The target is a bacterial Cupin 2 conserved barrel domain-containing protein.

Target sequence: MNKVFCLFIIFFSISCAKIEKDYILPEEVSPDVYKVLLENEDVKVLEVTFAPGQSDNMHDHGVMTFYAVKGGKLQATLTDGTVRENKAPDGFVGHRNTRTTHQMKNMSNDTVKVIIVEHKNIKPIKN

Starting minibinder: SIEEFIKFLIELLKKDIEAAERILRKVFRALIRNAKDKEDKKELIKLYNKIMLALAKYAKKLKQQ

Here is the predicted structure of the unmutated complex.
Amino acid sequence: MNKVFCLFIIFFSISCAKIEKDYILPEEVSPDVYKVLLENEDVKVLEVTFAPGQSDNMHDHGVMTFYAVKGGKLQATLTDGTVRENKAPDGFVGHRNTRTTHQMKNMSNDTVKVIIVEHKNIKPIKN
Amino acid sequence: SIEEFIKFLIELLKKDIEAAERILRKVFRALIRNAKDKEDKKELIKLYNKIMLALAKYAKKLKQQ
Repeated sequence: MNKVFCLFIIFFSISCAKIEKDYILPEEVSPDVYKVLLENEDVKVLEVTFAPGQSDNMHDHGVMTFYAVKGGKLQATLTDGTVRENKAPDGFVGHRNTRTTHQMKNMSNDTVKVIIVEHKNIKPIKN
Repeated sequence: SIEEFIKFLIELLKKDIEAAERILRKVFRALIRNAKDKEDKKELIKLYNKIMLALAKYAKKLKQQ
């Protein structure tokens, strides 16, 4: 009984191991910025819209690919207090294979719009 | 104040900012997901973000010393 029960708990724990267990999802904490366009077993596609000067809340991404529909200047604040600014022209394509945790602000005077594809089945590499 | 709360939490965790961040994330993730009231959820998200940004600011100060 105890051995079988212990094996079942271990198997259940392994099956319930959640790669993104402690992720704070951007669409969950900033639904005014992030809209889910599509989600299946493989991908989550987000439409990201920042009004001029708009900030979101601290959140996580897994492995992602992104496309700037309308580019601009975005500021990222990281959990270690690093502040970075990135400029992206319209049509810019980027990819991140590491876990991303940040809070973003649109530093532009125009709307910034980005499409993010999160790759649900790719484990982020370590920074 | 939020800064005082962050200092207390870090002191309690022996200045382990990464452990404090992990604990805060797990607690707030659970609180936000289980909030039934929309306005309570919004206030939890605001508090979460404010605390996380304050912690990030404190982490930066420690690195510069």

All structures and binding effects described here are predicted by computation; none has been measured in a laboratory.

## Round 1: Ile45Thr

What happens when Ile45Thr puts a smaller, polar residue in the binder's third helix? The variant scores far below the starting design, which remains the baseline. Ile45 rests against the target's Val29 and Asn57, whereas the threonine variant cannot be placed reliably on the target. That patch probably needs the larger hydrophobic surface.

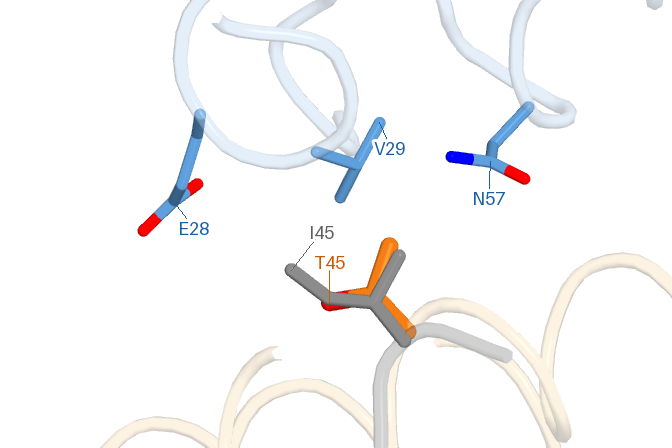
Ile45Thr overlaid on the earlier pose, with the old side chain gray, the new one orange, and target Glu28, Val29 and Asn57 blue. Throughout, dashed lines are the polar contacts of just the one model drawn; the description keeps to bonds found in a majority of the models.

## Round 2: Arg25Tyr

How does Arg25Tyr fare in the second helix? The modelled interaction gets much weaker. Although near the target's positive Arg99, the arginine makes a salt bridge to target Asp60 and a hydrogen bond to the backbone of target Asp22. Tyrosine instead lies against target Ile24 and Thr101 in a shifted pose, apparently a poor exchange for those polar bonds.

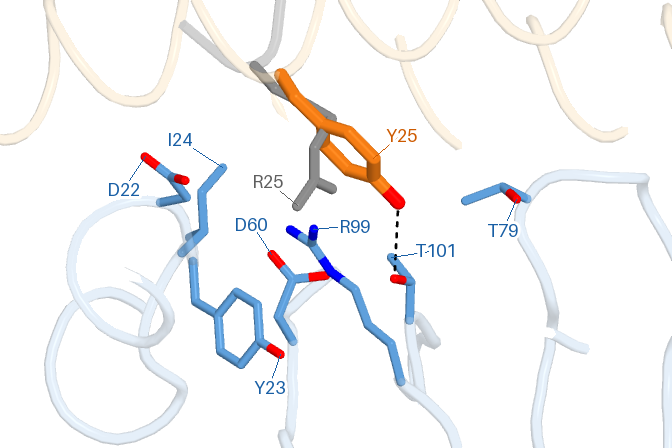
Arg25Tyr among target Asp22, Ile24, Asp60, Arg99 and Thr101.

## Round 3: Arg33His and Leu53Gln

What about Arg33His in the second helix with Leu53Gln in the third? Together they are expected to reduce affinity sharply. In the baseline, Arg33 forms a salt bridge with target Glu28, and Leu53 touches target Thr77 and Gln103. The variant has no dependable pose, and either the lost charge or the lost hydrophobicity could be responsible.

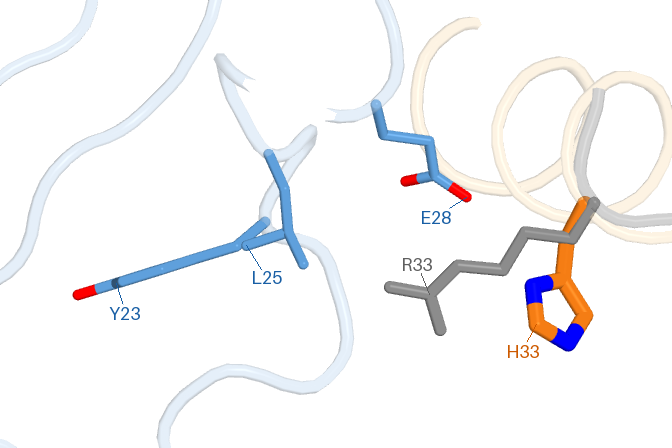
Arg33His overlaid on the earlier pose, near target Tyr23, Leu25 and Glu28.

## Round 4: Arg29Tyr and Lys60Asn

What follows from removing two positive charges, through Arg29Tyr in the second helix and Lys60Asn in the third? This pair scores below the baseline. Arg29 hydrogen-bonds to the target backbone at Lys21 and Tyr23; tyrosine bonds instead to target Glu28 and the Leu25 backbone. The pose moves, and binder Glu21 leaves target Thr79. Both residues at position 60 touch target Gly81, so suspicion falls on position 29, without proof.

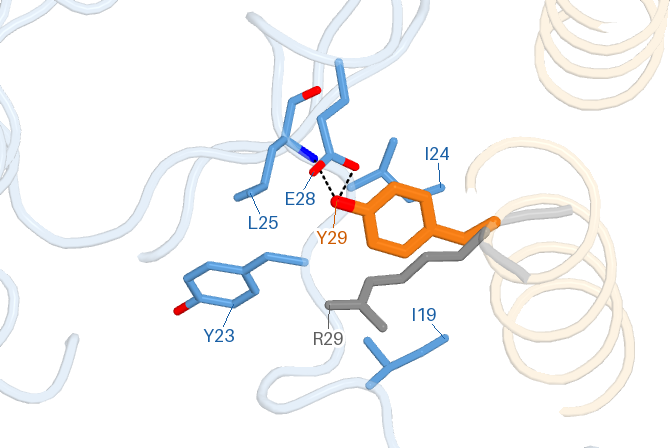
Arg29Tyr in the new pose, beside target Tyr23, Ile24, Leu25 and Glu28.

## Round 5: Arg25Tyr and Lys60Arg

How does Arg25Tyr behave when joined by Lys60Arg? The design lands far below the baseline, with no trustworthy pose. Position 60, previously against target Gly81, keeps its charge, while tyrosine cannot form the salt bridge to target Asp60. Given round 2, the tyrosine is the likelier cause.

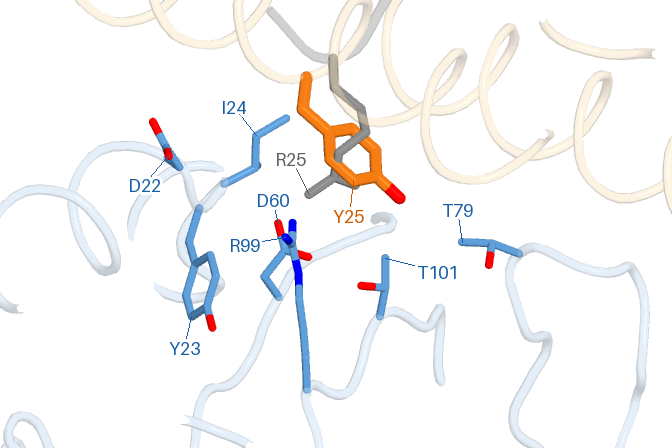
Arg25Tyr with target Asp22, Asp60 and Arg99.

## Round 6: Arg33Met and Ala56Val

What do the more hydrophobic Arg33Met and, in the third helix, Ala56Val bring? A large drop in affinity is expected. Methionine still touches target Glu28 but cannot pair with its charge. Valine reaches beyond alanine's partner, target Thr79, to Thr77 and Gly81. As the pose shifts, binder Glu21 gains a hydrogen bond to Thr79, but binder Tyr48 loses its bond to the target's Met58 backbone and binder Leu53 loses its packing. The added bulk may push the helix out of place.

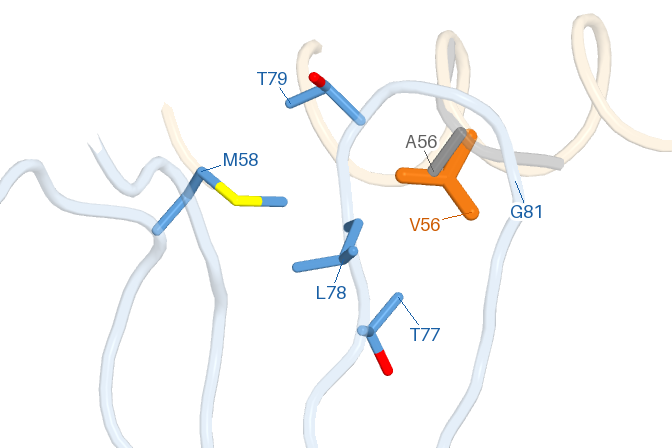
Ala56Val in the new pose, by target Met58, Thr77, Thr79 and Gly81.

## Round 7: Asp16Asn and Asn49Gln

Do Asp16Asn in a loop and Asn49Gln in the third helix make a difference? They make the modelled interaction far weaker. Position 16 has no lasting target contact either way. Gln49 preserves asparagine's hydrogen bond to the target's Met58 backbone but loses the one to target Asn57. Binder Ile45 also parts from Asn57, and binder Leu53 from target Thr77 and Gln103, suggesting that the longer amide fits poorly.

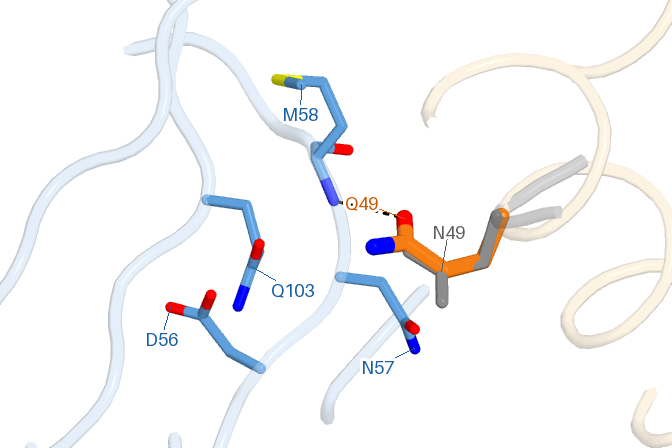
Asn49Gln in the new pose, with target Asn57, Met58 and Gln103.

## Round 8: Glu21Val and Ile32Thr

Where do Glu21Val and Ile32Thr, both in the second helix, leave the design? It scores above the baseline, and both mutations are carried forward. Valine touches target Thr79 as glutamate did, while position 32 goes from grazing target Val29 to grazing Glu28. In the shifted pose, binder Arg25 and Phe28 settle against target Ile24, and Arg25 hydrogen-bonds to target Thr101. These gains may outweigh the lost bonds to the target backbone at Lys21 and Asp22, though neither mutation can be credited alone.

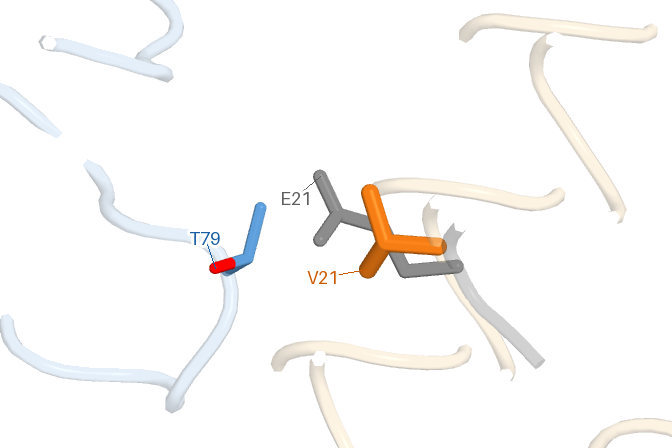
Glu21Val in the new pose, next to target Thr79.

## Round 9: Glu4Asp and Tyr48Phe

What comes of trimming two side chains, with Glu4Asp in the first helix and Tyr48Phe in the third? Predicted affinity falls. Neither residue at position 4 engages the target steadily. Phe48 keeps tyrosine's contact with target Ile24 but loses both the packing and the backbone hydrogen bond at target Met58, which points to the missing hydroxyl.

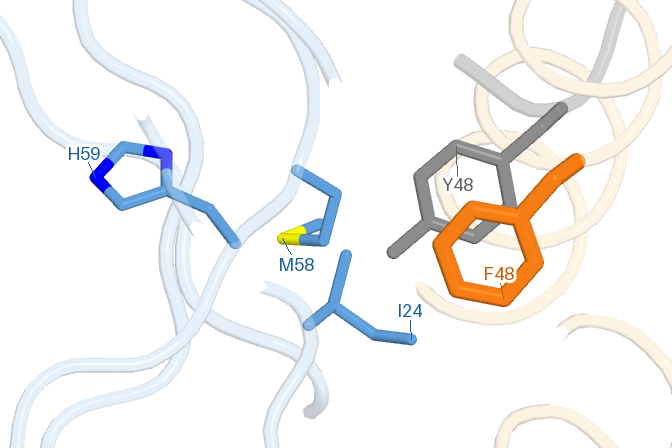
Tyr48Phe beside target Ile24, Met58 and His59.

## Round 10: Ile17Ser and Arg29Tyr

How does Arg29Tyr do on this baseline, alongside Ile17Ser in the same helix? The modelled interaction weakens. Here Arg29 lies against target Ile24 and forms a salt bridge with target Glu28; tyrosine trades both for contact with target Lys21 as the pose moves. Serine also gives up isoleucine's faint contact with target Thr79 and Asp80, so both mutations may contribute.

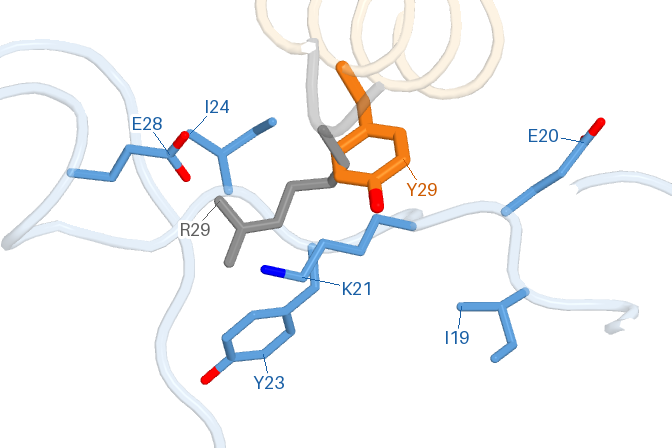
Arg29Tyr near target Lys21, Ile24 and Glu28.

## Round 11: Leu12Ile and Arg29Lys

And if Arg29Lys comes with Leu12Ile in the first helix? The pair is expected to enhance affinity and joins the baseline. Lysine stays against target Ile24 and exchanges the Glu28 salt bridge for contact with target Asp22 and hydrogen bonds to the target backbone at Lys21 and Tyr23. Binder Lys41 also loses its bridge to Glu28. A flexible amine plausibly suits this loop's carbonyls, although position 12, with no steady target contact before or after, could help indirectly.

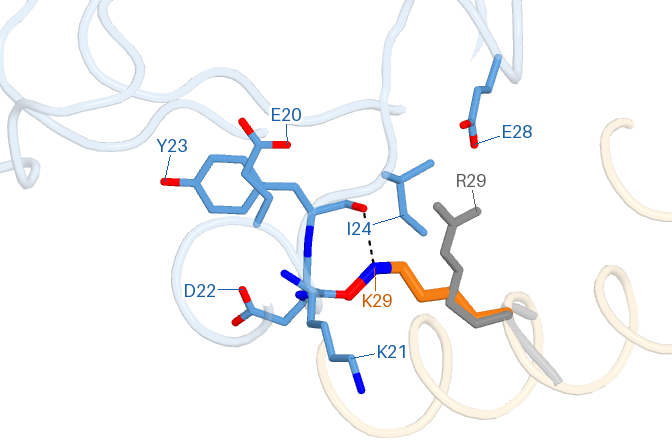
Arg29Lys with target Lys21, Asp22, Tyr23, Ile24 and Glu28.

## Round 12: Ala59Gln

What does the longer side chain of Ala59Gln do in the third helix? It puts the design far below the baseline. Both residues touch target Asp80, but binder Ile17 now loses that partner, and binder Tyr48 loses its hydrogen bond to target Met58. Glutamine may be too large to fit without disturbing the wider interface.

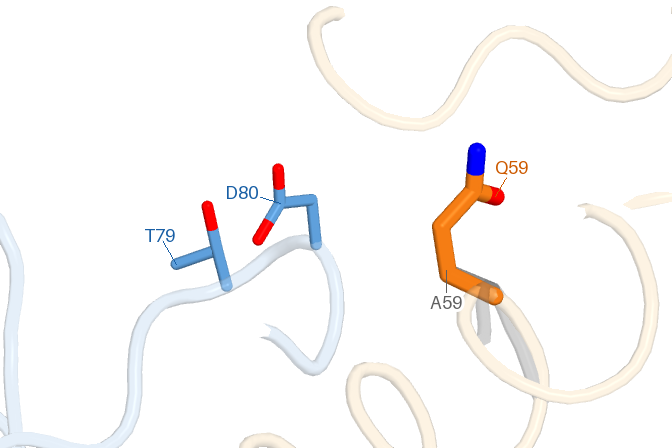
Ala59Gln in the new pose, by target Thr79 and Asp80.

## Round 13: Arg22Asp

Does reversing a charge in the second helix, Arg22Asp, matter? The modelled interaction gets stronger, and the mutation is kept. Neither side chain holds a steady target contact, so contacts do not explain the gain. Longer-range electrostatics is one possibility, since binder Arg22 approaches the target's positive Arg99 in round 2.

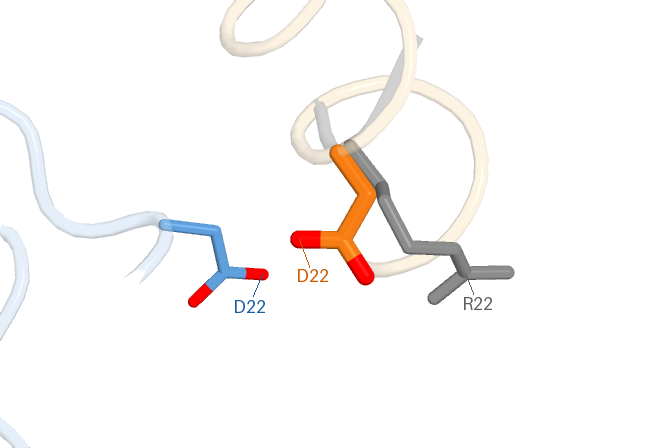
The binder's Arg22Asp, shown with the target's own Asp22.

## Round 14: Arg25Lys

Which way does Arg25Lys, which preserves the charge, move the design? It is expected to reduce affinity. Lysine retains arginine's links to target Ile24, Asp60 and Thr101 and also touches target Asp22, while new salt bridges join binder Glu18 to target Lys21 and binder Lys29 to target Asp22. These contacts leave the decline unexplained; perhaps arginine's broad guanidinium group offers better bonding geometry.

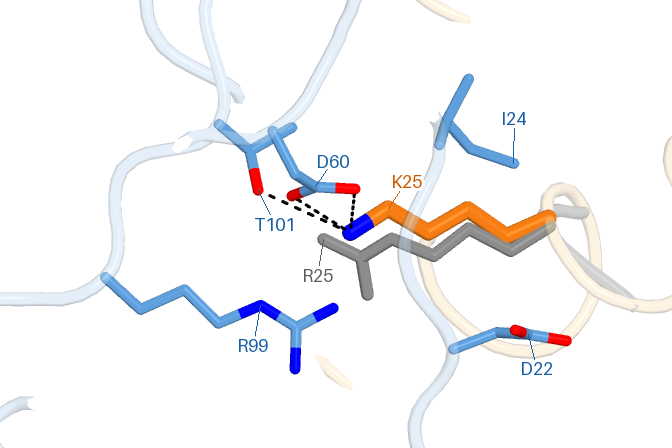
Arg25Lys in the new pose, among target Asp22, Ile24, Asp60, Arg99 and Thr101.

## Round 15: Ile2Val and Lys63Arg

What happens near the binder's ends, with Ile2Val in the first helix and Lys63Arg in the third? The variant scores about level with the baseline and is not adopted. Position 2 has no steady target contact in either form. Arginine repeats lysine's salt bridge and backbone hydrogen bond with target Asp80 and its hydrogen bond to target Thr82. Extra packing on Asp80 and a backbone bond between binder Ala56 and target Gly81 bring no evident benefit.

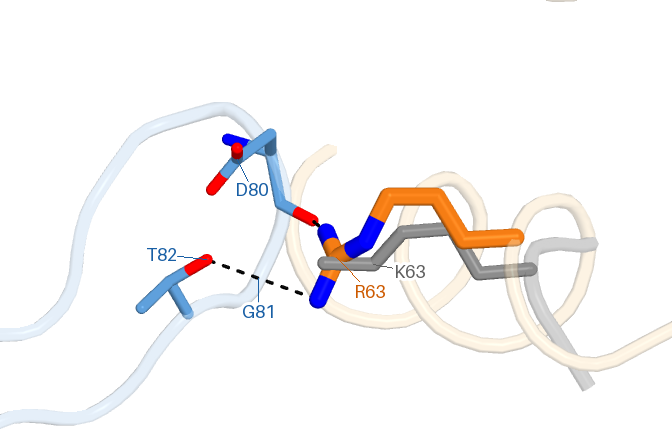
Lys63Arg beside target Asp80, Gly81 and Thr82.

## Round 16: Val21Ala and Tyr48Trp

What if Val21Ala shrinks one side chain while Tyr48Trp enlarges another? Predicted affinity is essentially unchanged, and the baseline stands. Alanine loses valine's contact with target Thr79, and binder Ile17 leaves target Asp80. Tryptophan, like tyrosine, covers target Ile24 and Met58 and bonds to the Met58 backbone, presumably through its ring NH. The mutations may each be neutral or may offset one another.

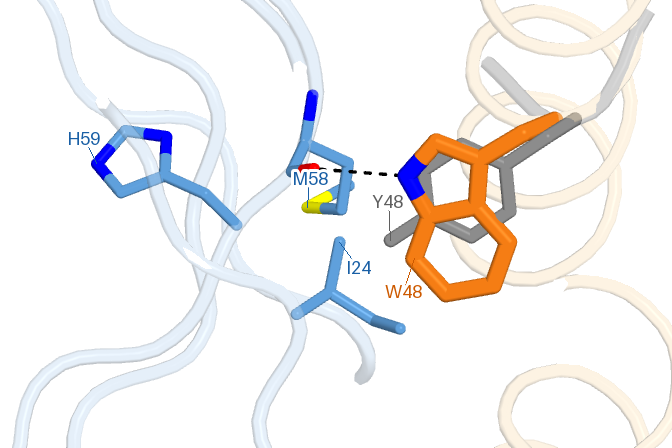
Tyr48Trp with target Ile24, Met58 and His59.

## What the target wants

The best design carries Leu12Ile, Glu21Val, Arg22Asp, Arg29Lys and Ile32Thr. It scores far above the start, and its interface is predicted with confidence.

Final sequence: SIEEFIKFLIEILKKDIEAAVDILRKVFKALTRNAKDKEDKKELIKLYNKIMLALAKYAKKLKQQ

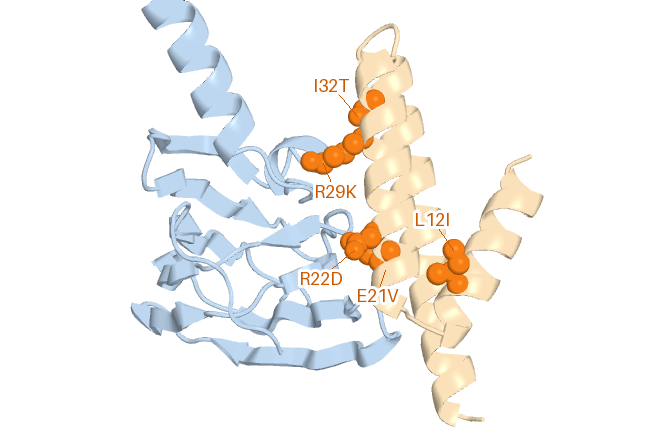
The final complex, with the target pale blue, the binder pale orange and the mutated side chains as orange spheres.

On the binder's second helix, the predictions favor arginine at 25, paired with target Asp60, and lysine at 29, bonding to the target's Tyr23 backbone. Both join binder Phe28 around target Ile24, while the binder's hydrophobic Ile17 and Val21 meet target Thr79. Aspartate is preferred to arginine at binder position 22. Arg33, which ends up paired with target Glu20, seems worth keeping, though it is never mutated alone.

On the third helix, they favor a hydrophobic Ile45 against target Val29, an aromatic hydrogen-bond donor at 48 for the target's Met58 backbone, and the short amide of Asn49 for target Asn57 and Met58. Binder Met52 and Leu53 add nonpolar packing, alanines at 56 and 59 fit against target Thr79 and Asp80, and either lysine or arginine at 63 appears to serve Asp80.

The predictions argue against tyrosine or lysine at 25, threonine at 45 and glutamine at 59. With less certainty, because these mutations come in pairs, they also disfavor tyrosine at 29, phenylalanine at 48, glutamine at 49 or 53, and added bulk at 56.